The target is sirohydrochlorin chelatase from Thermodesulfovibrio sp.

Target sequence: MDRVIIVSHGSLKKEANNLQKLTELVSKKISFNLENIKHAYLQHATPSVEDTIRQCINEGAMKIIIFPLFISSGKHVKNDIPEIISKFKKETPHIDIVYTEPLGLDEKIAEIIAERIKEAIKSGDEPI

Starting binder sequence: DQLLQNIQELRGYLRIAQQKLRQVQQRLRRSYRRRRRRGRGGQSQEEQEEERTNELMEVGFQRAIRKNQQELARLEREYARQLAA

A model of the two together, with the target as the first chain:
Amino acid sequence: MDRVIIVSHGSLKKEANNLQKLTELVSKKISFNLENIKHAYLQHATPSVEDTIRQCINEGAMKIIIFPLFISSGKHVKNDIPEIISKFKKETPHIDIVYTEPLGLDEKIAEIIAERIKEAIKSGDEPI
Amino acid sequence: DQLLQNIQELRGYLRIAQQKLRQVQQRLRRSYRRRRRRGRGGQSQEEQEEERTNELMEVGFQRAIRKNQQELARLEREYARQLAA
């Protein structure tokens, strides 16, 4: 069955629990079995993107959807992740590897940001 | 029932994989027959690369089918256990 990989930069600090919770929320929103949605790091943490793609292949995936959890389309989004994908497309051409648009600049992201700022403005009206 | 839905989806997934494997094998049979008639020097670089790609696809689909058949069998045993309980 199809697989989804949410890719983030990774951190030397162990904050992976937040990304696992996000993965669970996403799985519910797309009606996906949690076993078939995975989370990977480009740097500094495990599992790596490459290892996670290999795991999906070993599980019998014929389609892998890769979502880059990045606000900007910098080097990682434009170069590093596509290079990994290109390698697997050559080695395993039977697999449809789909690279989505990143999280990026979305109106829904702006709404979340605005909500957080408005709450802080209200809290700032109170004496310290 | 989520388990039954997973089983039905996996059966559909396997049908697609088997169709794709048959299409790849048909392409390979035609490619091998052409190569046999003309010899290796009768193939362009593009034809050689396409044959190589189809060979990789055949192995890949065969492996994917085996893995998904194993998973289907596991899910079917689990479903049978739920019905017996």

Every structure here is computed, and every change in binding is a prediction rather than a measurement.

What happens when the starting binder takes L10Y, L56Y and G60S together? Predicted affinity decreases sharply. Originally, binder L10 in helix 1 grazes target M1, while in helix 2, L56 rests on target P93 and G60 lies at the edge of target H94. The mutant cannot be placed on the target with confidence, so its contacts are unknown. Every edit adds bulk, which suggests crowding, but none can be singled out. The starting design remains the running best.

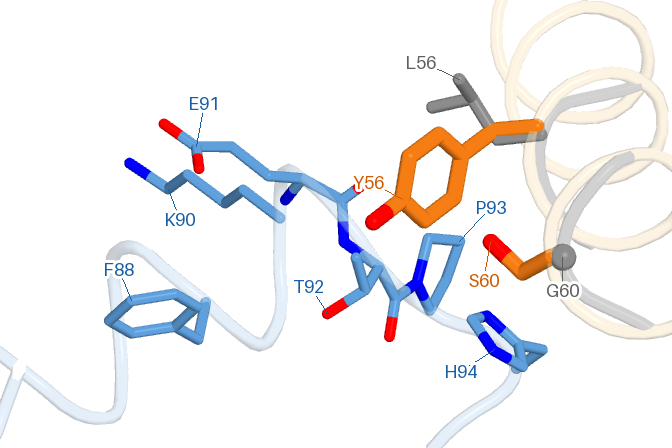
Binder edits L56Y and G60S are overlaid on the earlier pose near target E91, P93 and H94, with old side chains gray, new ones orange and target residues blue. Here and below, any dashes link polar atoms that lie close in one sampled model; the text counts only contacts that most of the models share.

What does G12A, in helix 1, do on its own? The predicted effect is positive. Neither glycine nor alanine makes lasting contact with the target here, but nearby binder E9 now settles against target M1. Alanine favors a helix more than the flexible glycine does, so the edit may steady the stretch that faces M1. This mutant becomes the running best, and G12A is carried forward.

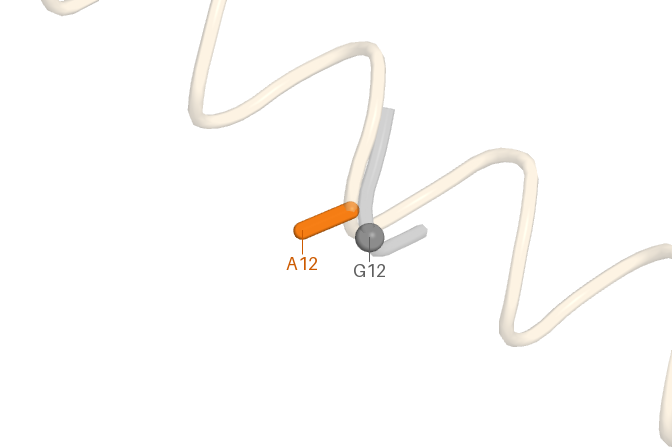
Binder edit G12A is shown, with no target residue close enough to draw.

How does the combination of E9G, Y13F and L56R fare? It ranks far lower than the running best. Binder Y13, in helix 1, lies against target M1, D2 and M62, and hydrogen-bonds to D2 and the backbone of M1 and M62. Phenylalanine still covers the methionines but, lacking the hydroxyl, makes none of those bonds and leaves D2. Binder G9 hardly reaches M1, while R56 keeps the contact with target P93. The lost bonds are a plausible cause, though a glycine in helix 1 could also contribute.

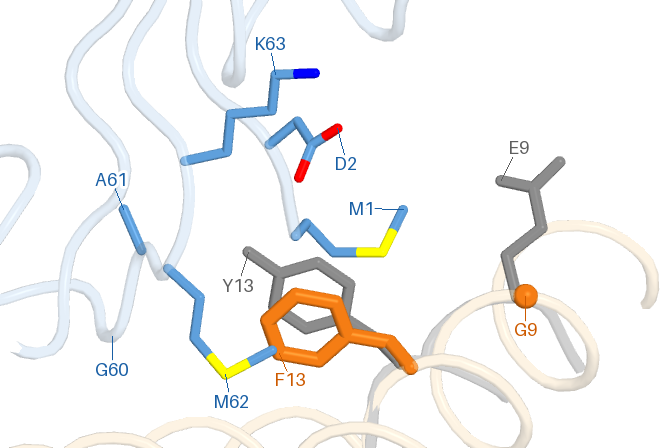
Binder edits Y13F and E9G are shown near target M1, D2 and M62.

What is the effect of F61S, in helix 2? It is computed to be strongly unfavorable. Binder F61 lies against both target M62 and H94, and with serine there the model finds no dependable arrangement of the complex. A small polar side chain probably cannot replace the broad nonpolar surface that the ring offers to these two loop residues.

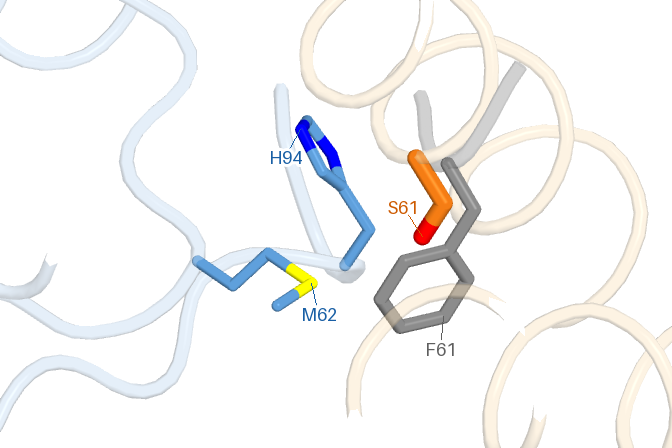
Binder edit F61S is overlaid on the earlier pose beside target M62 and H94.

How do I16L, A17F and F61L compare with the running best? Predicted affinity decreases steeply. All three binder positions border target M62: I16 brushes it, A17 sits against it, and F61 touches it along with H94. The mutant's placement is too uncertain to give new contacts. Although every replacement is hydrophobic, adding a ring at 17 and removing one at 61 may spoil the fit around the methionine.

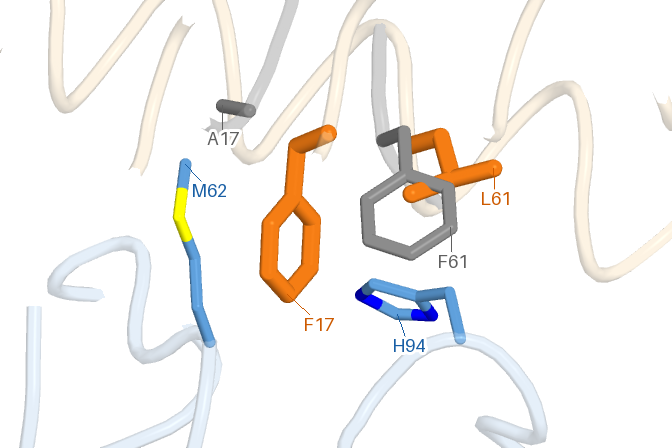
Binder edits F61L and A17F are shown with target M62 and H94.

What follows from Y13H alone? The predicted effect is strongly negative. Histidine keeps contact with target M1 but loses the tyrosine's hydrogen bonds and its packing on D2 and M62. Binder E9 also leaves M1, and a new contact between binder A64 and target M62 does not compensate. Histidine is aromatic and can hydrogen-bond, but it is probably too short to reach the groups that tyrosine does.

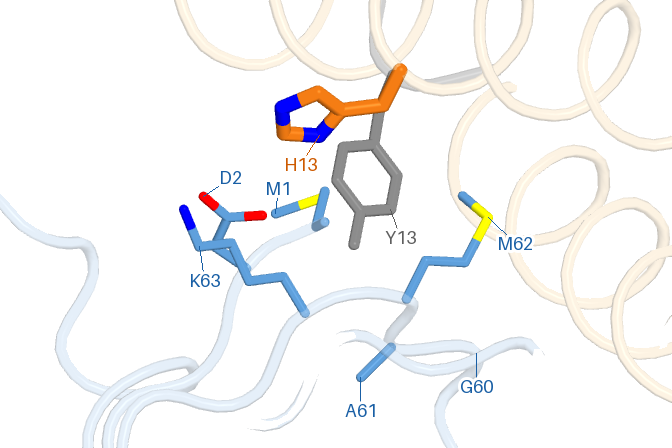
Binder edit Y13H is shown near target M1, D2 and M62.

Where does K67R, in helix 2, leave the design? It ranks much lower. Binder K67 lies against target G60, whereas the arginine mutant has no reliable modelled position on the target. The charge is the same, so the larger, flatter end of arginine may be hard to fit beside this loop, though the contacts do not establish a cause.

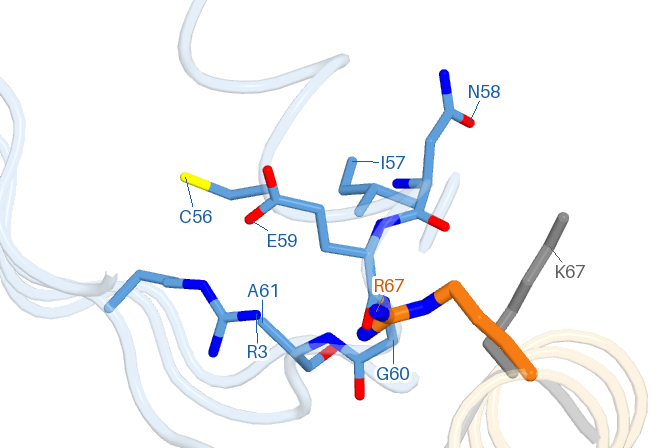
Binder edit K67R is overlaid on the earlier pose near target N58, E59 and G60.

What comes of A17Q, L56K and A64S together? Predicted affinity decreases. Binder Q17 and S64 keep the alanines' contacts, with target M62 and G60 respectively, and each adds a hydrogen bond to the target G60 backbone. Binder K56 stays on target P93, Y13 gains a bond to the target D2 backbone, and K20 meets target M62. However, binder L10 comes away from M1 and F61 from M62. The added bonds may not repay the lost nonpolar packing and the cost of taking polar groups out of water.

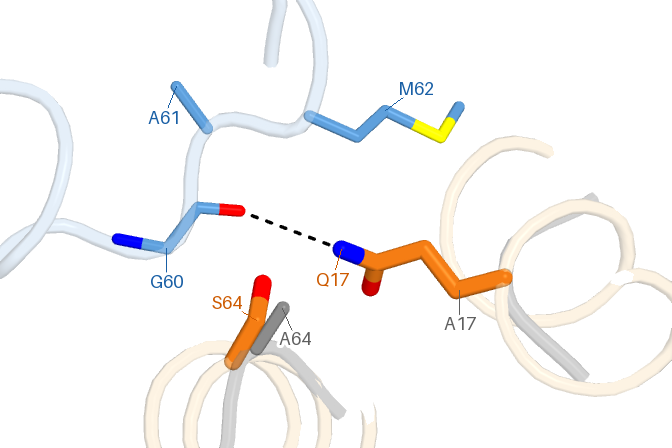
Binder edits A64S and A17Q are shown with target G60, A61 and M62.

How does the single edit Y13I turn out? It is computed to be highly unfavorable. Isoleucine touches only target M1, giving up the tyrosine's hydrogen bonds and its contact with D2 and M62. Binder A64 gains contact with M62, but E9 loses M1, and the backbone hydrogen bond between binder G60 and target H94 disappears. Hydrophobicity alone seems insufficient at 13, where the site appears to call for a long ring with a polar tip.

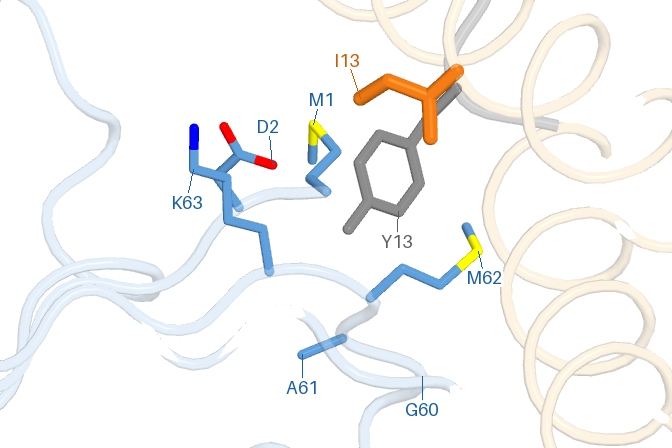
Binder edit Y13I is shown beside target M1, D2 and M62.

What do L10K, K20R and F61Y do as a set? The mutant ranks well below the running best, by a large margin. Binder K10 only skims target M1, where leucine sat firmly, and R20 is as marginal to target M62 as lysine was. Binder Y61 keeps M62 and H94 and adds a hydrogen bond to the H94 backbone. Binder Y13 gains a bond to the target G60 backbone but loses its hold on D2. Weaker contact with the start of the target chain may explain the drop, which cannot be assigned to one edit.

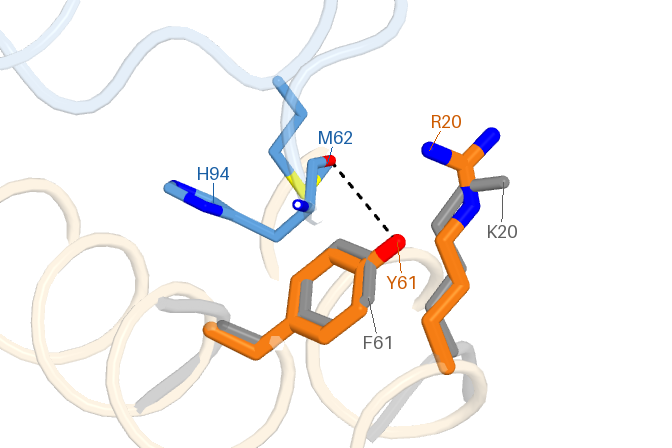
Binder edits F61Y and K20R are shown with target M62 and H94.

What results from E9D, L10F and Y13F, all in helix 1? There is a large decrease in predicted affinity. The original residues all lie against target M1, with Y13 also supplying its hydrogen bonds, and the mutant yields no trustworthy complex. Shortening one side chain, enlarging the next and removing the hydroxyl probably reshapes too much of the surface that receives M1.

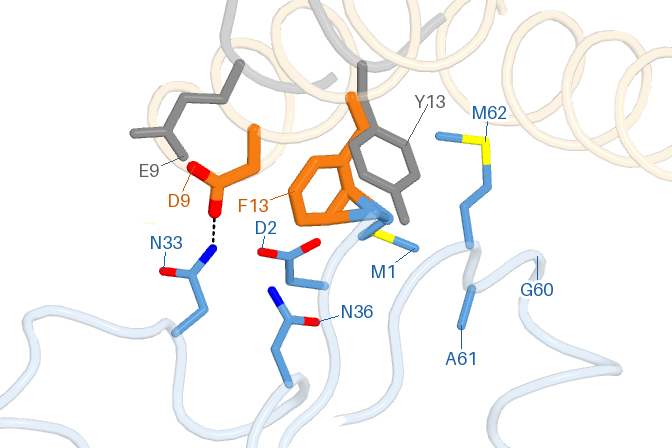
Binder edits Y13F and E9D are shown near target M1, D2 and M62.

How does a mutant with L10I, A17S and A64L perform? The predicted effect is negative and large. Beforehand, binder L10 contacts target M1, A17 contacts target M62, and A64 contacts target G60. Afterward, the binder's position is too uncertain to describe. A target glycine lets a helix approach closely, so leucine at 64 may be too big, but the altered branching at 10 or the polarity at 17 could matter too.

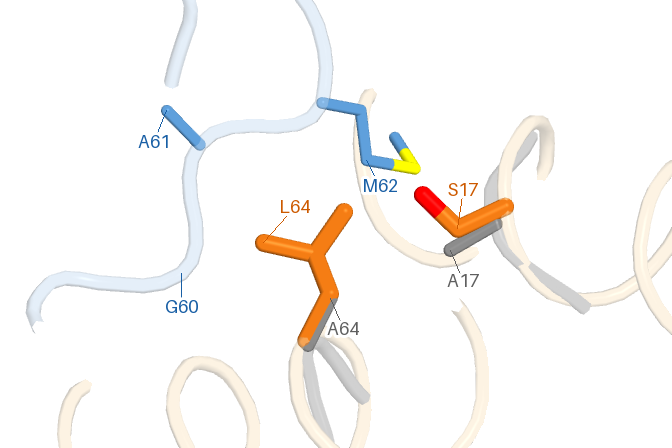
Binder edits A64L and A17S are overlaid on the earlier pose near target G60, A61 and M62.

What about K20V, in helix 1? This edit is computed to be very unfavorable. Binder K20 only just reaches target M62, yet the valine mutant cannot be positioned with confidence. So slight a contact does not explain the result. One possibility is that valine, which branches close to the backbone and suits helices less well than lysine, disturbs the binder itself.

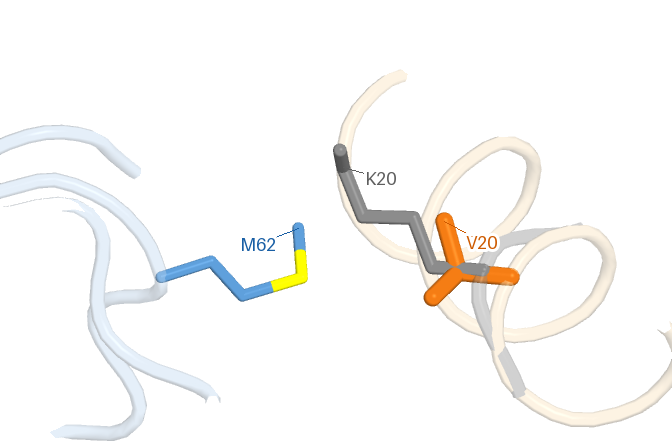
Binder edit K20V is overlaid on the earlier pose beside target M62.

What is the outcome of N6D, M57A and K67T together? Predicted affinity increases. In helix 1, binder D6 grazes target N33, as asparagine did. In helix 2, A57 keeps target H94 but gives up P93, while T67 keeps target G60 and also rests on E59. The shorter side chains may let helix 2 sit more comfortably against these loops, although no edit is tested separately. All three are carried forward in the new running best.

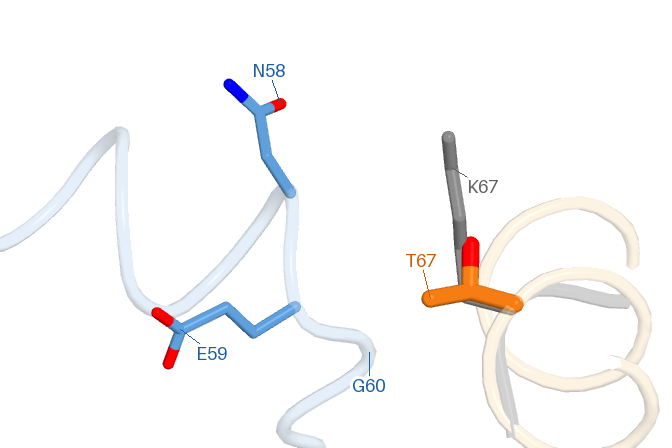
Binder edit K67T is shown with target N58, E59 and G60.

What happens with Q26R and R35E in helix 1, plus V59A in helix 2? The predicted effect is about neutral. None of these binder positions holds a persistent contact with the target before or after, which probably explains why even a charge reversal makes little difference. The running best is unchanged.

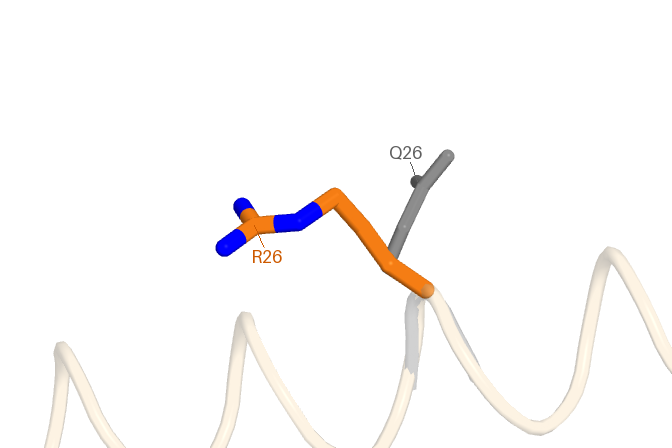
Binder edit Q26R is shown, with no target residue near enough to draw.

How does the set E9Y, Y13S and F61Y compare? It ranks lower than the running best. Binder Y9 stays on target M1 and takes up a hydrogen bond to D2, but S13 loses the tyrosine's bonds and merely brushes target M62. Binder Y61 keeps only target H94, A57 loses H94, and A64 trades target G60 for M62. A tyrosine one helical turn away seems to restore only part of what Y13 provides, though the edit at 61 may share in the loss.

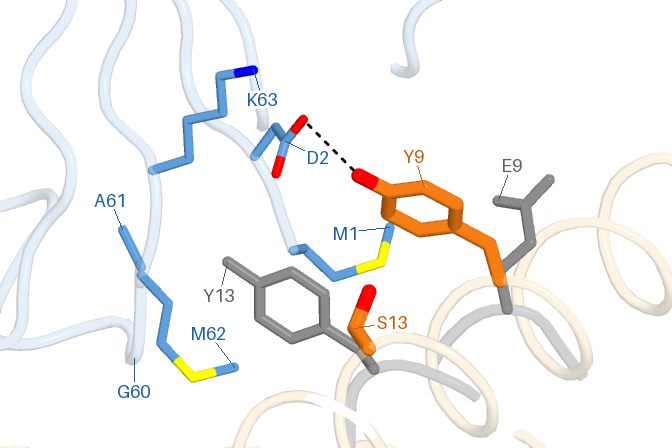
Binder edits Y13S and E9Y are shown near target M1, D2 and M62.

The best design overall carries N6D, G12A, M57A and K67T. It ranks far higher than the starting binder, and its interface is modelled with confidence.

Final binder sequence: DQLLQDIQELRAYLRIAQQKLRQVQQRLRRSYRRRRRRGRGGQSQEEQEEERTNELAEVGFQRAIRTNQQELARLEREYARQLAA

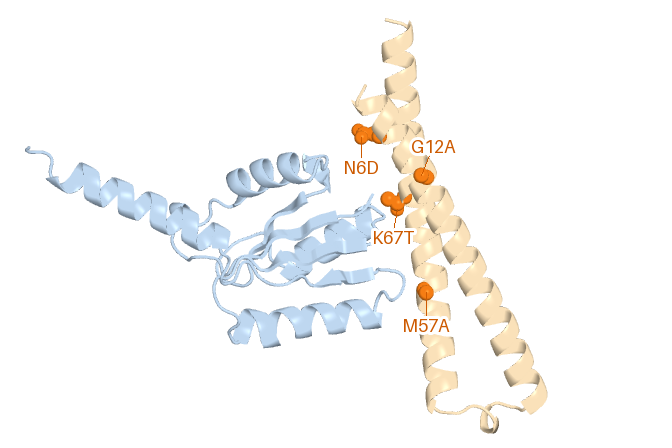
The whole final complex is shown with the target pale blue, the binder pale orange, and side chains that differ from the start as orange spheres.

The predictions favor a binder that covers target M1, D2 and M62 and reaches the loops at E59–G60 and P93–H94. On helix 1, they favor tyrosine at 13, whose ring covers the methionines while the residue hydrogen-bonds to their backbone and to D2. Binder E9 and A17 support it at M1 and M62, and alanine is preferred to glycine at 12, probably for helix stability.

On helix 2, the predictions favor phenylalanine at 61 to span target M62 and H94, with small neighbors: A57 against H94, and G60 bonding to it through the backbone. Binder T53 and L56 cover target P93. Compact A64 and T67 lie against target G60, and N68 hydrogen-bonds to its backbone. The support for alanine at 57 and threonine at 67 comes only from a combined mutant.

The clearest things to avoid, by these predictions, are replacing Y13, serine at 61, arginine at 67 and valine at 20. Mutants that add bulk at 17, 60 or 64 also rank lower, though always with other edits present, and extra hydrogen bonds are not favored when they come with lost packing on target M1 and M62.